Researcher: The target is UMP kinase from Campylobacterota, possibly just one domain, and the binder is an antibody Fv.
Target: MGSDLIIKATKVDGIYDKDPNKFKDAKKLDTLSYNDALIGDIEVMDDTAISLAKDNKLPIVVCNMFKKGNLLQVIKHQQGVFSMVK
Starting Fv: VH: QVQLVQSGAEVRKPGASVTVSCKTSGYIFIKRRIVWVRQAPGQGLEWMGVILPESGEVYFAQKFKGRVTLTRDTSTSTVFMELSSLRSDDTAIYYCARIKSIGTSYDEEDDSDFWGQGTLVTVSS VL: DIVMTQSPLSLPVTPGEAASISCRSSQSLDESPIGGYIDWYLQKPGQSPQLLIYLVSNRATGVPHRFSGSGSGTEFTLKISRVEAEDVGVYYCMQRSNTITFGQGTKVEIK

Here is the predicted structure of the unmutated complex.
């Protein structure tokens, strides 16, 4: 893997339809487009940052960096539990 | 306490332009997107576009590209929608809205939608 | 452009009975386990639209449990288990994948 990534560290495994810490039936968004975030109002990070990522074609990975081994899996192998904006 | 208050009804002739304002309060203006939606008499809802107030970035439905301008004034927490080259079929109620956002921080605020009261624009000879 | 097609367009109901409204997308919206980026709105007579259901099946704050949503891919459904008088109005589905598009609306009336 030689490509640049933007990592958004969170307390949750990715972007969910509702709070996964409060709701057992919360469902994770696995992959979404930049326009899903910008136009569809899926709040990943500041809109300016999403727009810059889009312009530079930099994928955004949302993951829980407090889960053991998850950050390493995401960085080295693009595996583990995460949501991706591209 | 979130409020979106729109400017009053307008009457225009074909070929003119109209601007509708939408003043927001009760939240941090630059943090949330504002969409514009219209509804012709007896018809359904039609999305026109969205403004991202922090950057001023705008996105439009294809039907309205070239005729709609969205702007904002961060000092007054107000967004503006201008529709140019008006036709009689532009007669509609125009709404601004802050739609439900999906995010990663679930404890920030009441995550409901909020709509302005609507602005009737009438285009007639 | 994604087209959202609702059926029926007019739905007269008897109070206390169930009602069902469907919404079909022109393209699959099957992006994740969620099933699609579909919200449901109610516009009561003389009012602005208000959110009922977001992302297929999640009830917005204050929405009664008689409202439920389901679906995936190209087919989505809003159900009202026992229609009440205050449920009259026009119901819209809205998709928000890459763009925003509303269905034509379904007018629910008491007969």
């Amino acid at each position: 893997m030689g490509s640049d990534l933007i990592i958004k560290a969170t307390k949750v495994d990715g972007i969910y339809d509702k709070d996964p810490n409060k709701f057992k039936d919360a469902k994770k968004l696995d992959t979404l487009s930049y326009n899903d975030a910008l136009i569809g109002d899926i709040e990943v990070m500041d809109d300016t940052a999403i727009s810059l990522a889009k312009d530079n074609k930099l994928p955004i990975v949302v993951c829980n960096m407090f889960k053991k081994g998850n950050l390493l899996q995401v960085i080295k192998h693009q595996q583990g539990v995460f949501s991706m904006v591209k | 306490q979130v409020q979106l208050v729109q400017s009053g009804a307008e009457v225009r002739k074909p070929g003119a332009s109209v601007t509708v304002s939408c003043k927001t309060s009760g939240y941090i203006f630059i943090k949330r997107r504002i969409v514009w939606v219209r509804q012709a008499p007896g018809q359904g809802l039609e999305w026109m576009g969205v403004i991202l107030p922090e950057s001023g970035e705008v996105y439009f439905a294809q039907k309205f590209k070239g005729r709609v301008t969205l702007t904002r004034d961060t000092s007054t927490s107000t967004v503006f929608m201008e529709l140019s080259s008006l036709r009689s079929d532009d007669t509609a109620i125009y709404y601004c809205a802050r739609i439900k956002s999906i995010g990663t921080s679930y404890d920030e605020e009441d995550d409901s939608d909020f709509w302005g009261q609507g602005t009737l624009v009438t285009v007639s000879s | 452009d994604i087209v959202m097609t609702q059926s029926p367009l007019s739905l007269p109901v008897t109070p206390g009975e169930a009602a069902s409204i469907s919404c079909r997308s022109s393209q699959s919206l099957d992006e994740s386990p969620i099933g699609g980026y579909i919200d449901w709105y109610l516009q009561k007579p003389g009012q602005s639209p208000q959110l009922l259901i977001y992302l297929v099946s999640n009830r917005a704050t204050g929405v009664p449990h008689r409202f439920s949503g389901s679906g995936s891919g190209t087919e989505f459904t809003l159900k009202i288990s026992r229609v009440e008088a205050e449920d009259v109005g026009v119901y819209y589905c809205m998709q928000r994948s890459n763009t925003i598009t509303f269905g034509q609306g379904t007018k629910v009336e008491i007969k």
Where is the site?

Modeller: It spans the helical stretch around L38 and I39, the loop at D41 to E43, and another loop from I15 to P20. Target residues have no prefix, while H: and L: mark the heavy and light chains, each numbered sequentially. All structures and binding changes here are computed, not measured.

Researcher: Assume H:S101P and H:G103L in CDR-H3, plus L:N58G in CDR-L2, are introduced. Is binding predicted to drop?

Modeller: Yes, sharply. H:S101 starts out hydrogen-bonded to D41, L:N58 to D17 and K18, and H:G103 lies near Y16. The variant has no reliable pose, so lost bonds or a distorted loop are only guesses. The start remains the running best.

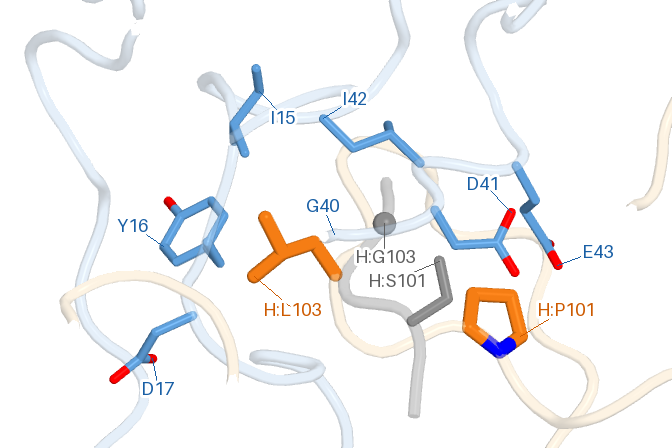
H:G103L and H:S101P near Y16 and D41, with old side chains gray, new ones orange and target residues blue. In every panel, a dashed line is a polar contact in that particular model; a bond that most other predictions lack is treated as absent in the text.

Researcher: Suppose L:Y37L is present in CDR-L1. Would this be a poorer binder?

Modeller: No, a better one in the prediction, and it becomes the running best. Tyrosine lies against L29, D36 and I42; leucine keeps only D36. L:I34 gains K27, while L:S97 loses its bond to D36. A smaller side chain may fit more easily, though the contacts don't explain the gain.

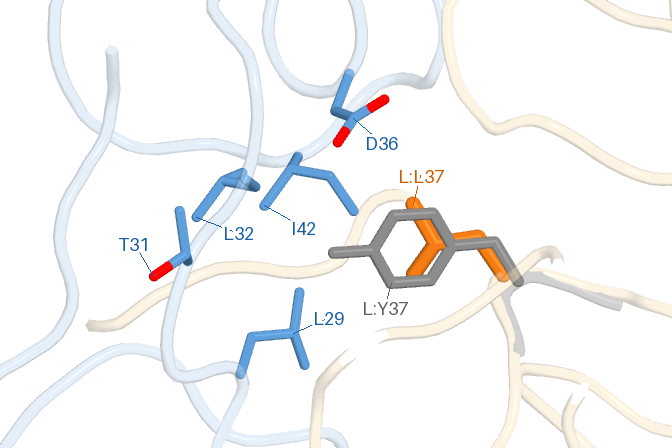
L:Y37L beside L29, D36 and I42.

Researcher: How do H:R33Q in CDR-H1, with H:I99F and H:Y106F in CDR-H3, affect the favourability of binding?

Modeller: It is predicted to go down, so they are dropped. Glutamine lacks arginine's salt bridges to D41 and D47, H:F99 hardly reaches D41, and H:F106 has no hydroxyl for the Y16 backbone. H:S101 and H:I102 also lose their bonds to D41. A weakened hold there may matter, despite a new salt bridge from H:R32.

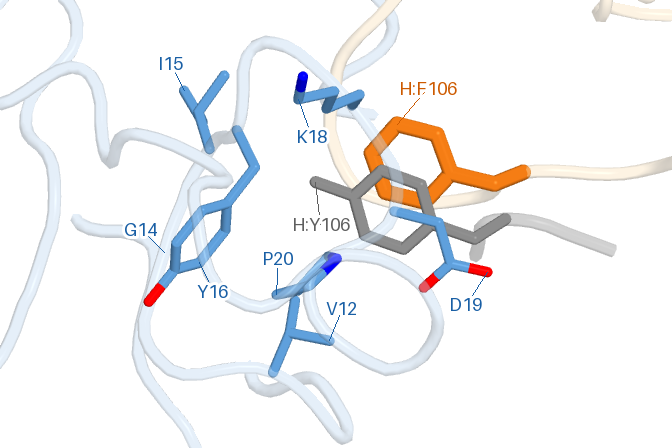
H:Y106F beside Y16, K18, D19 and P20.

Researcher: Rate H:Y59N, in CDR-H2, as positive, negative or null for affinity.

Modeller: Negative, by prediction, so tyrosine stays. Its ring covers L38 and I39, whereas asparagine reaches only I39. A short polar side chain probably suits this hydrophobic patch poorly.

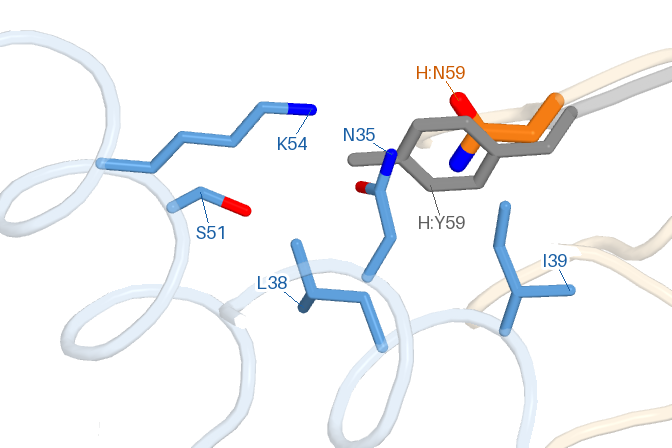
H:Y59N beside L38 and I39.

Researcher: Is the variant with H:V50I, H:I99W and L:I34L worse than the running best?

Modeller: No, they're predicted to be comparable, and it isn't kept. H:I50 in CDR-H2 only grazes I39, and H:W99 only grazes D41, where the originals sit snugly. L:L34 in CDR-L1 retains D17, K27 and L29. CDR-H3 trades hydrogen bonds to D41 for one to E43.

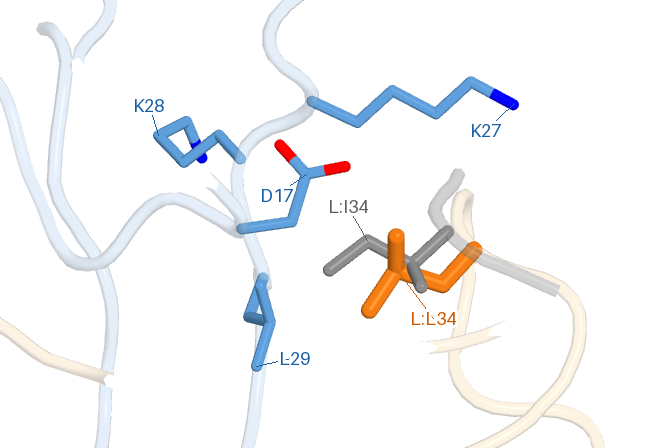
L:I34L beside D17, K27 and L29.

Researcher: Do H:L52P in CDR-H2, with H:I102F and H:T104Y in CDR-H3, disrupt association?

Modeller: No, predicted association is about unchanged, and the running best stands. Proline still touches D47. H:F102 spreads onto I15, D17 and L29 but loses the backbone bond to D41. H:Y104 leaves I15 and hydrogen-bonds to K8. The rings seem to fit without a net benefit.

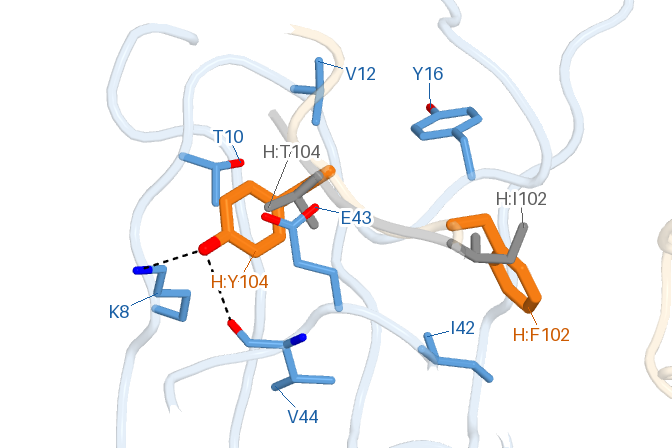
H:T104Y and H:I102F near K8, T10, I42 and E43.

Researcher: Assume H:Y59L, H:I102V and H:T104S are introduced. Is binding predicted to drop?

Modeller: Yes, so they are set aside. H:L59 loses L38, and framework H:W47 leaves I39. H:S104 gives up T10 and I15, bonding to the E43 backbone instead, while H:V102 preserves its backbone bonds. Thinner hydrophobic packing is a plausible cause.

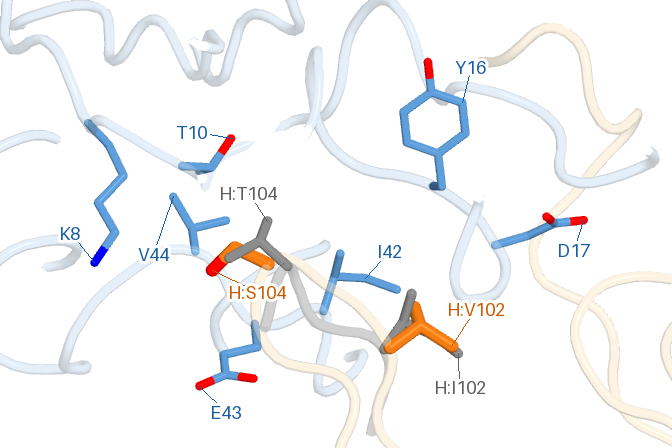
H:I102V and H:T104S near T10, I42 and E43.

Researcher: Suppose L:I34M is present. Would this be a poorer binder?

Modeller: No, it's modelled as about as good, and isn't adopted. Methionine meets D17, K27 and L29 just as isoleucine does, and L:S97 regains its bond to D36. This spot seems to accept various aliphatic shapes.

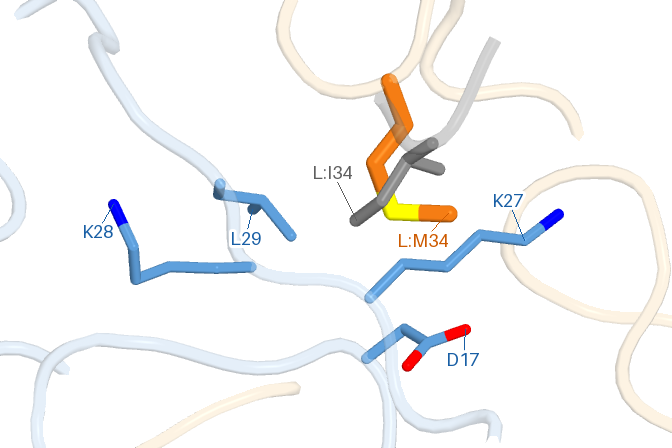
L:I34M beside D17, K27 and L29.

Researcher: How do H:S101R, H:T104I and H:Y106F affect the favourability of binding?

Modeller: It is predicted to go up, giving a new running best. Arginine replaces serine's hydrogen bonds to D41 with a salt bridge and lies along E43. H:I104 adds V12, E43 and V44 to threonine's contacts. H:F106 loses the bond to Y16 but still covers Y16 and K18 to P20, and H:G103 now pairs with the Y16 backbone. Positive charge by the acids and fuller hydrophobic packing may both help, but neither is isolated.

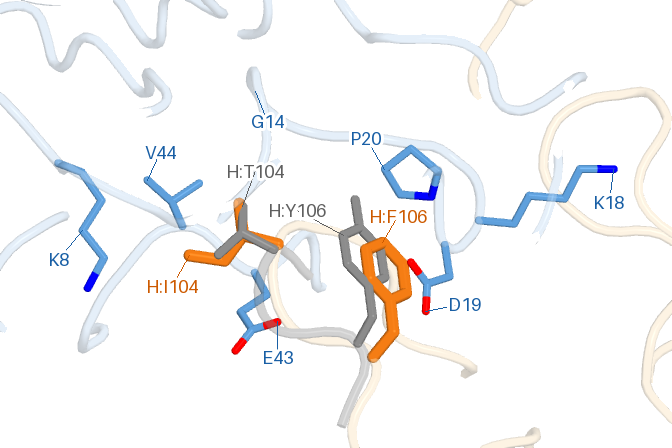
H:T104I and H:Y106F near K18, P20, E43 and V44.

Researcher: Rate H:S55N, in CDR-H2, for affinity.

Modeller: Most likely null in the prediction, so serine stays. Both residues merely skim the target near T48. Neighbouring H:E54 gains hydrogen bonds to D47 and T48, without evident benefit.

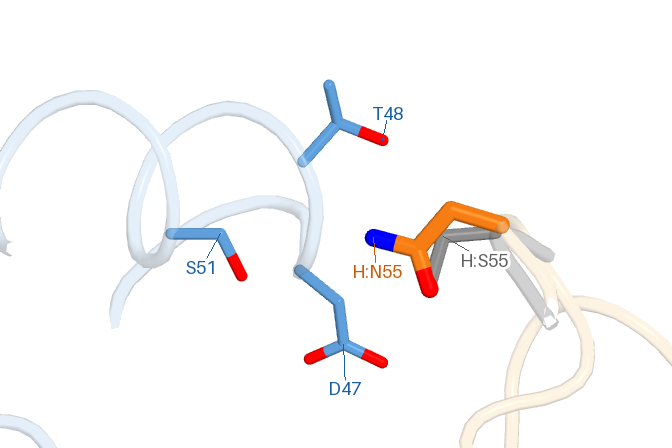
H:S55N near D47, T48 and S51.

Researcher: Is the L:N98G variant, in CDR-L3, worse than the running best?

Modeller: No, they're computed to be comparable, and asparagine is retained. Glycine loses the bond to S33 and the contact with N35 but keeps the backbone bond to D36, suggesting the side chain contributes little.

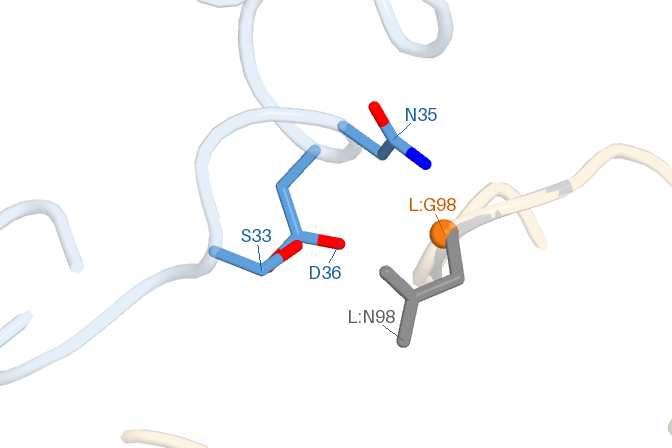
L:N98G beside S33, N35 and D36.

Researcher: Do H:L52M, H:I102W and L:E31N disrupt association?

Modeller: No, modelled association holds level, and none is carried forward. H:M52 adds L38, and H:W102 adds I15 and Y16. In CDR-L1, L:N31 removes a negative charge near D36 and touches L29, while L:L37 loses its contact with I42. Why the gains don't tell is unclear.

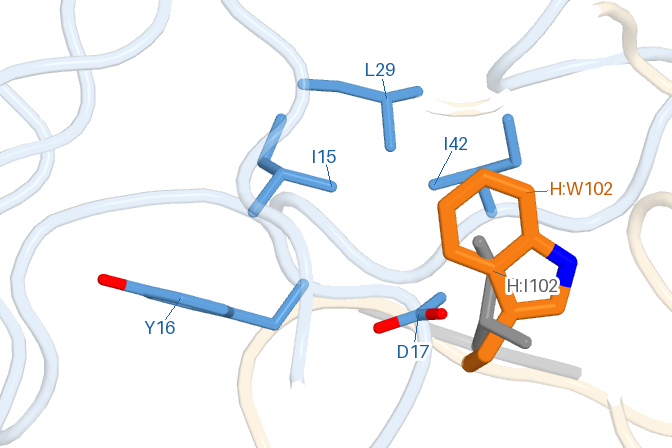
H:I102W beside I15, Y16, D17, L29 and I42.

Researcher: Assume H:I104L is introduced. Is binding predicted to drop?

Modeller: No, it's predicted to stay level, so isoleucine remains. Leucine exchanges T10 and V12 for K8 and V62, keeping I15, V44 and the backbone bond to E43. Either shape apparently fills this patch.

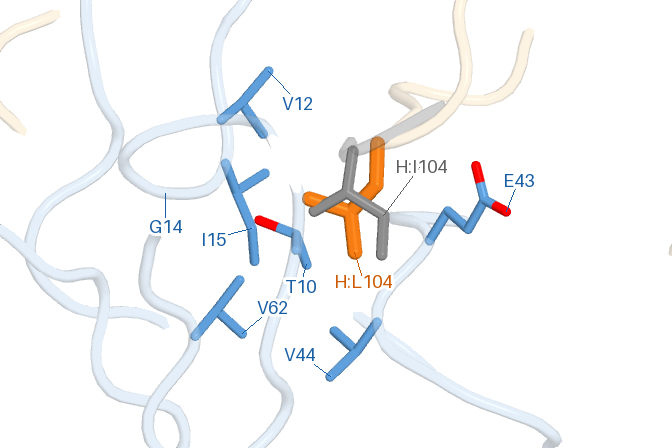
H:I104L among I15, E43, V44 and V62.

Researcher: Suppose H:Y59A, H:F106M and L:R96Y are present. Would this be a poorer binder?

Modeller: Yes, predicted to be far poorer, and it is discarded. The replacements remove rings from I39 and the P20 loop, plus the CDR-L3 arginine that bonds to the G40 backbone. No trustworthy pose emerges, so blame can't be assigned.

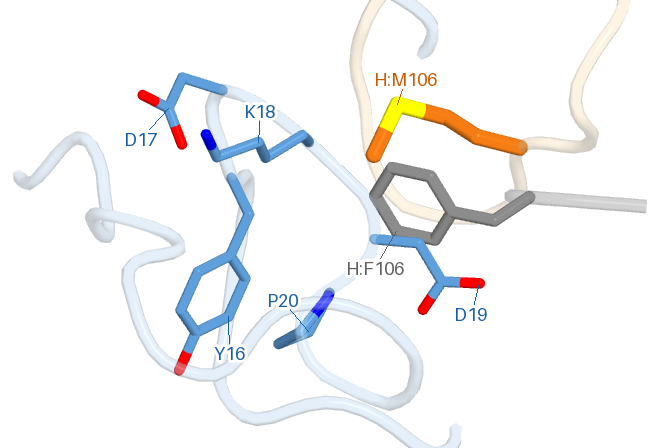
H:F106M beside Y16, K18, D19 and P20.

Researcher: How do H:R33T, H:I102V and L:E31V affect the favourability of binding?

Modeller: It goes up in the prediction, and this becomes the running best. H:T33 surrenders the salt bridges to D41 and D47 but still bonds to the L38 backbone. H:V102 loses L29 while keeping I42 and the E43 backbone bond. L:V31 rests on L32, replacing an acid close to D36. H:Y59 leaves L38 and bonds to K54, and H:E54 bonds to T48. Relieved repulsion may contribute, though the earlier variant with L:E31N also removes that charge without gain.

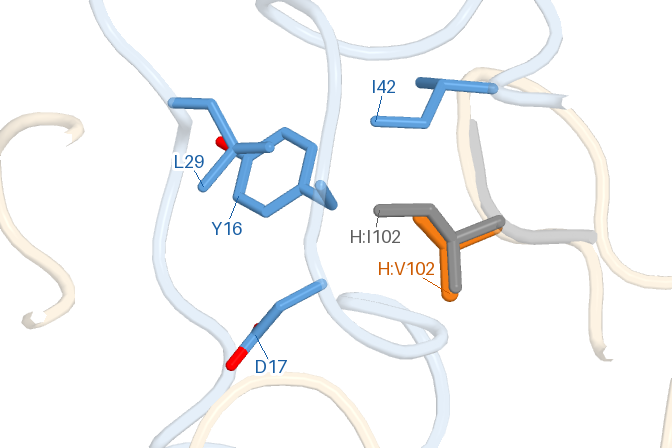
H:I102V beside D17, L29 and I42.

Researcher: Rate L:N98Y for affinity.

Modeller: Null, as far as predicted, so it isn't kept. Like glycine, tyrosine loses S33 and N35 and retains the D36 backbone bond, again implying the side chain matters little.

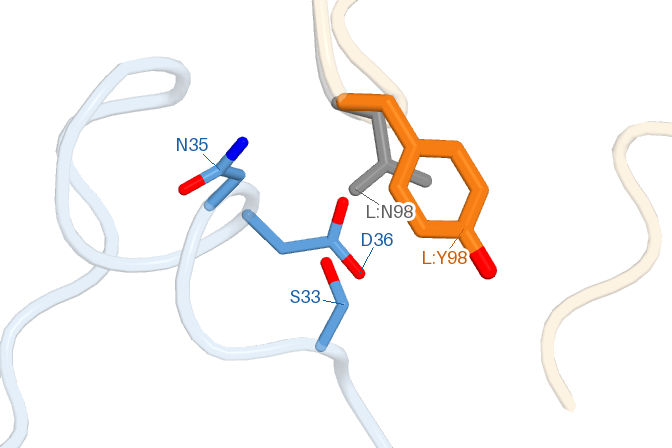
L:N98Y beside S33, N35 and D36.

Researcher: Is the variant with H:R32A, H:T33R and H:Y59M worse than the running best?

Modeller: No, predicted binding is comparable, and the running best is unchanged. In CDR-H1, H:A32 loses its salt bridge to D41, while H:R33 restores those to D41 and D47. H:M59 keeps I39 but loses K54. The changes may offset each other.

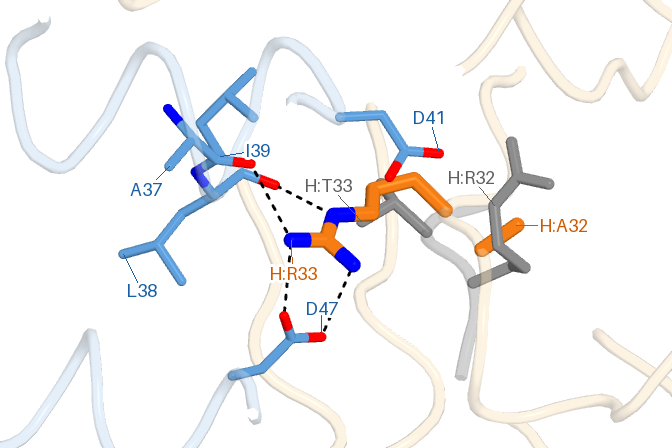
H:T33R and H:R32A near L38, D41 and D47.

Researcher: Which design is best overall?

Modeller: The one carrying L:Y37L, L:E31V, H:R33T, H:S101R, H:I102V, H:T104I and H:Y106F. It is predicted to bind far better than the start, with a confidently modelled interface.
Final Fv: VH: QVQLVQSGAEVRKPGASVTVSCKTSGYIFIKRTIVWVRQAPGQGLEWMGVILPESGEVYFAQKFKGRVTLTRDTSTSTVFMELSSLRSDDTAIYYCARIKRVGISFDEEDDSDFWGQGTLVTVSS VL: DIVMTQSPLSLPVTPGEAASISCRSSQSLDVSPIGGLIDWYLQKPGQSPQLLIYLVSNRATGVPHRFSGSGSGTEFTLKISRVEAEDVGVYYCMQRSNTITFGQGTKVEIK

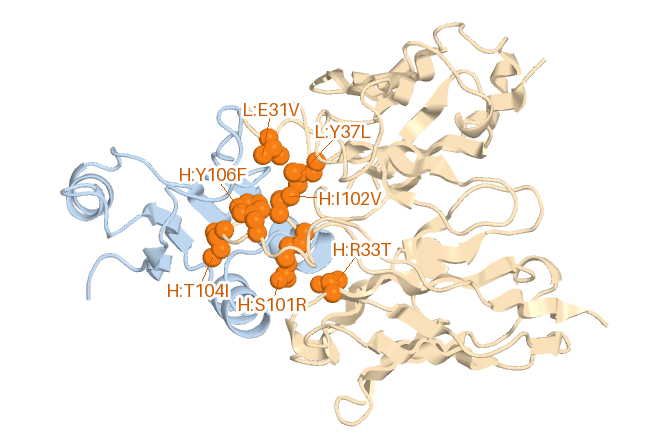
The final complex, with the target pale blue, the binder pale orange and side chains differing from the start as orange spheres.

Researcher: What does this target want from a binder?

Modeller: The predictions favor positive charge at D41, here from H:R32 and H:R101, and a CDR-H3 backbone paired with E43 and Y16. They favor aliphatic residues at H:102 against I42 and H:104 against I15, a ring at H:106 over K18 to P20, leucine at L:37, and tyrosine at H:59 over I39. Valine at L:31 replaces an acid near D36, though its own share is unknown. L:34 and L:98 appear tolerant.

They argue against a short polar residue at H:59, and show no gain from variants with rings at H:99 or H:102. Be wary of changing H:G103, L:N58 or L:R96, or putting proline at H:101: each features in a variant that loses its pose, though none is tested alone.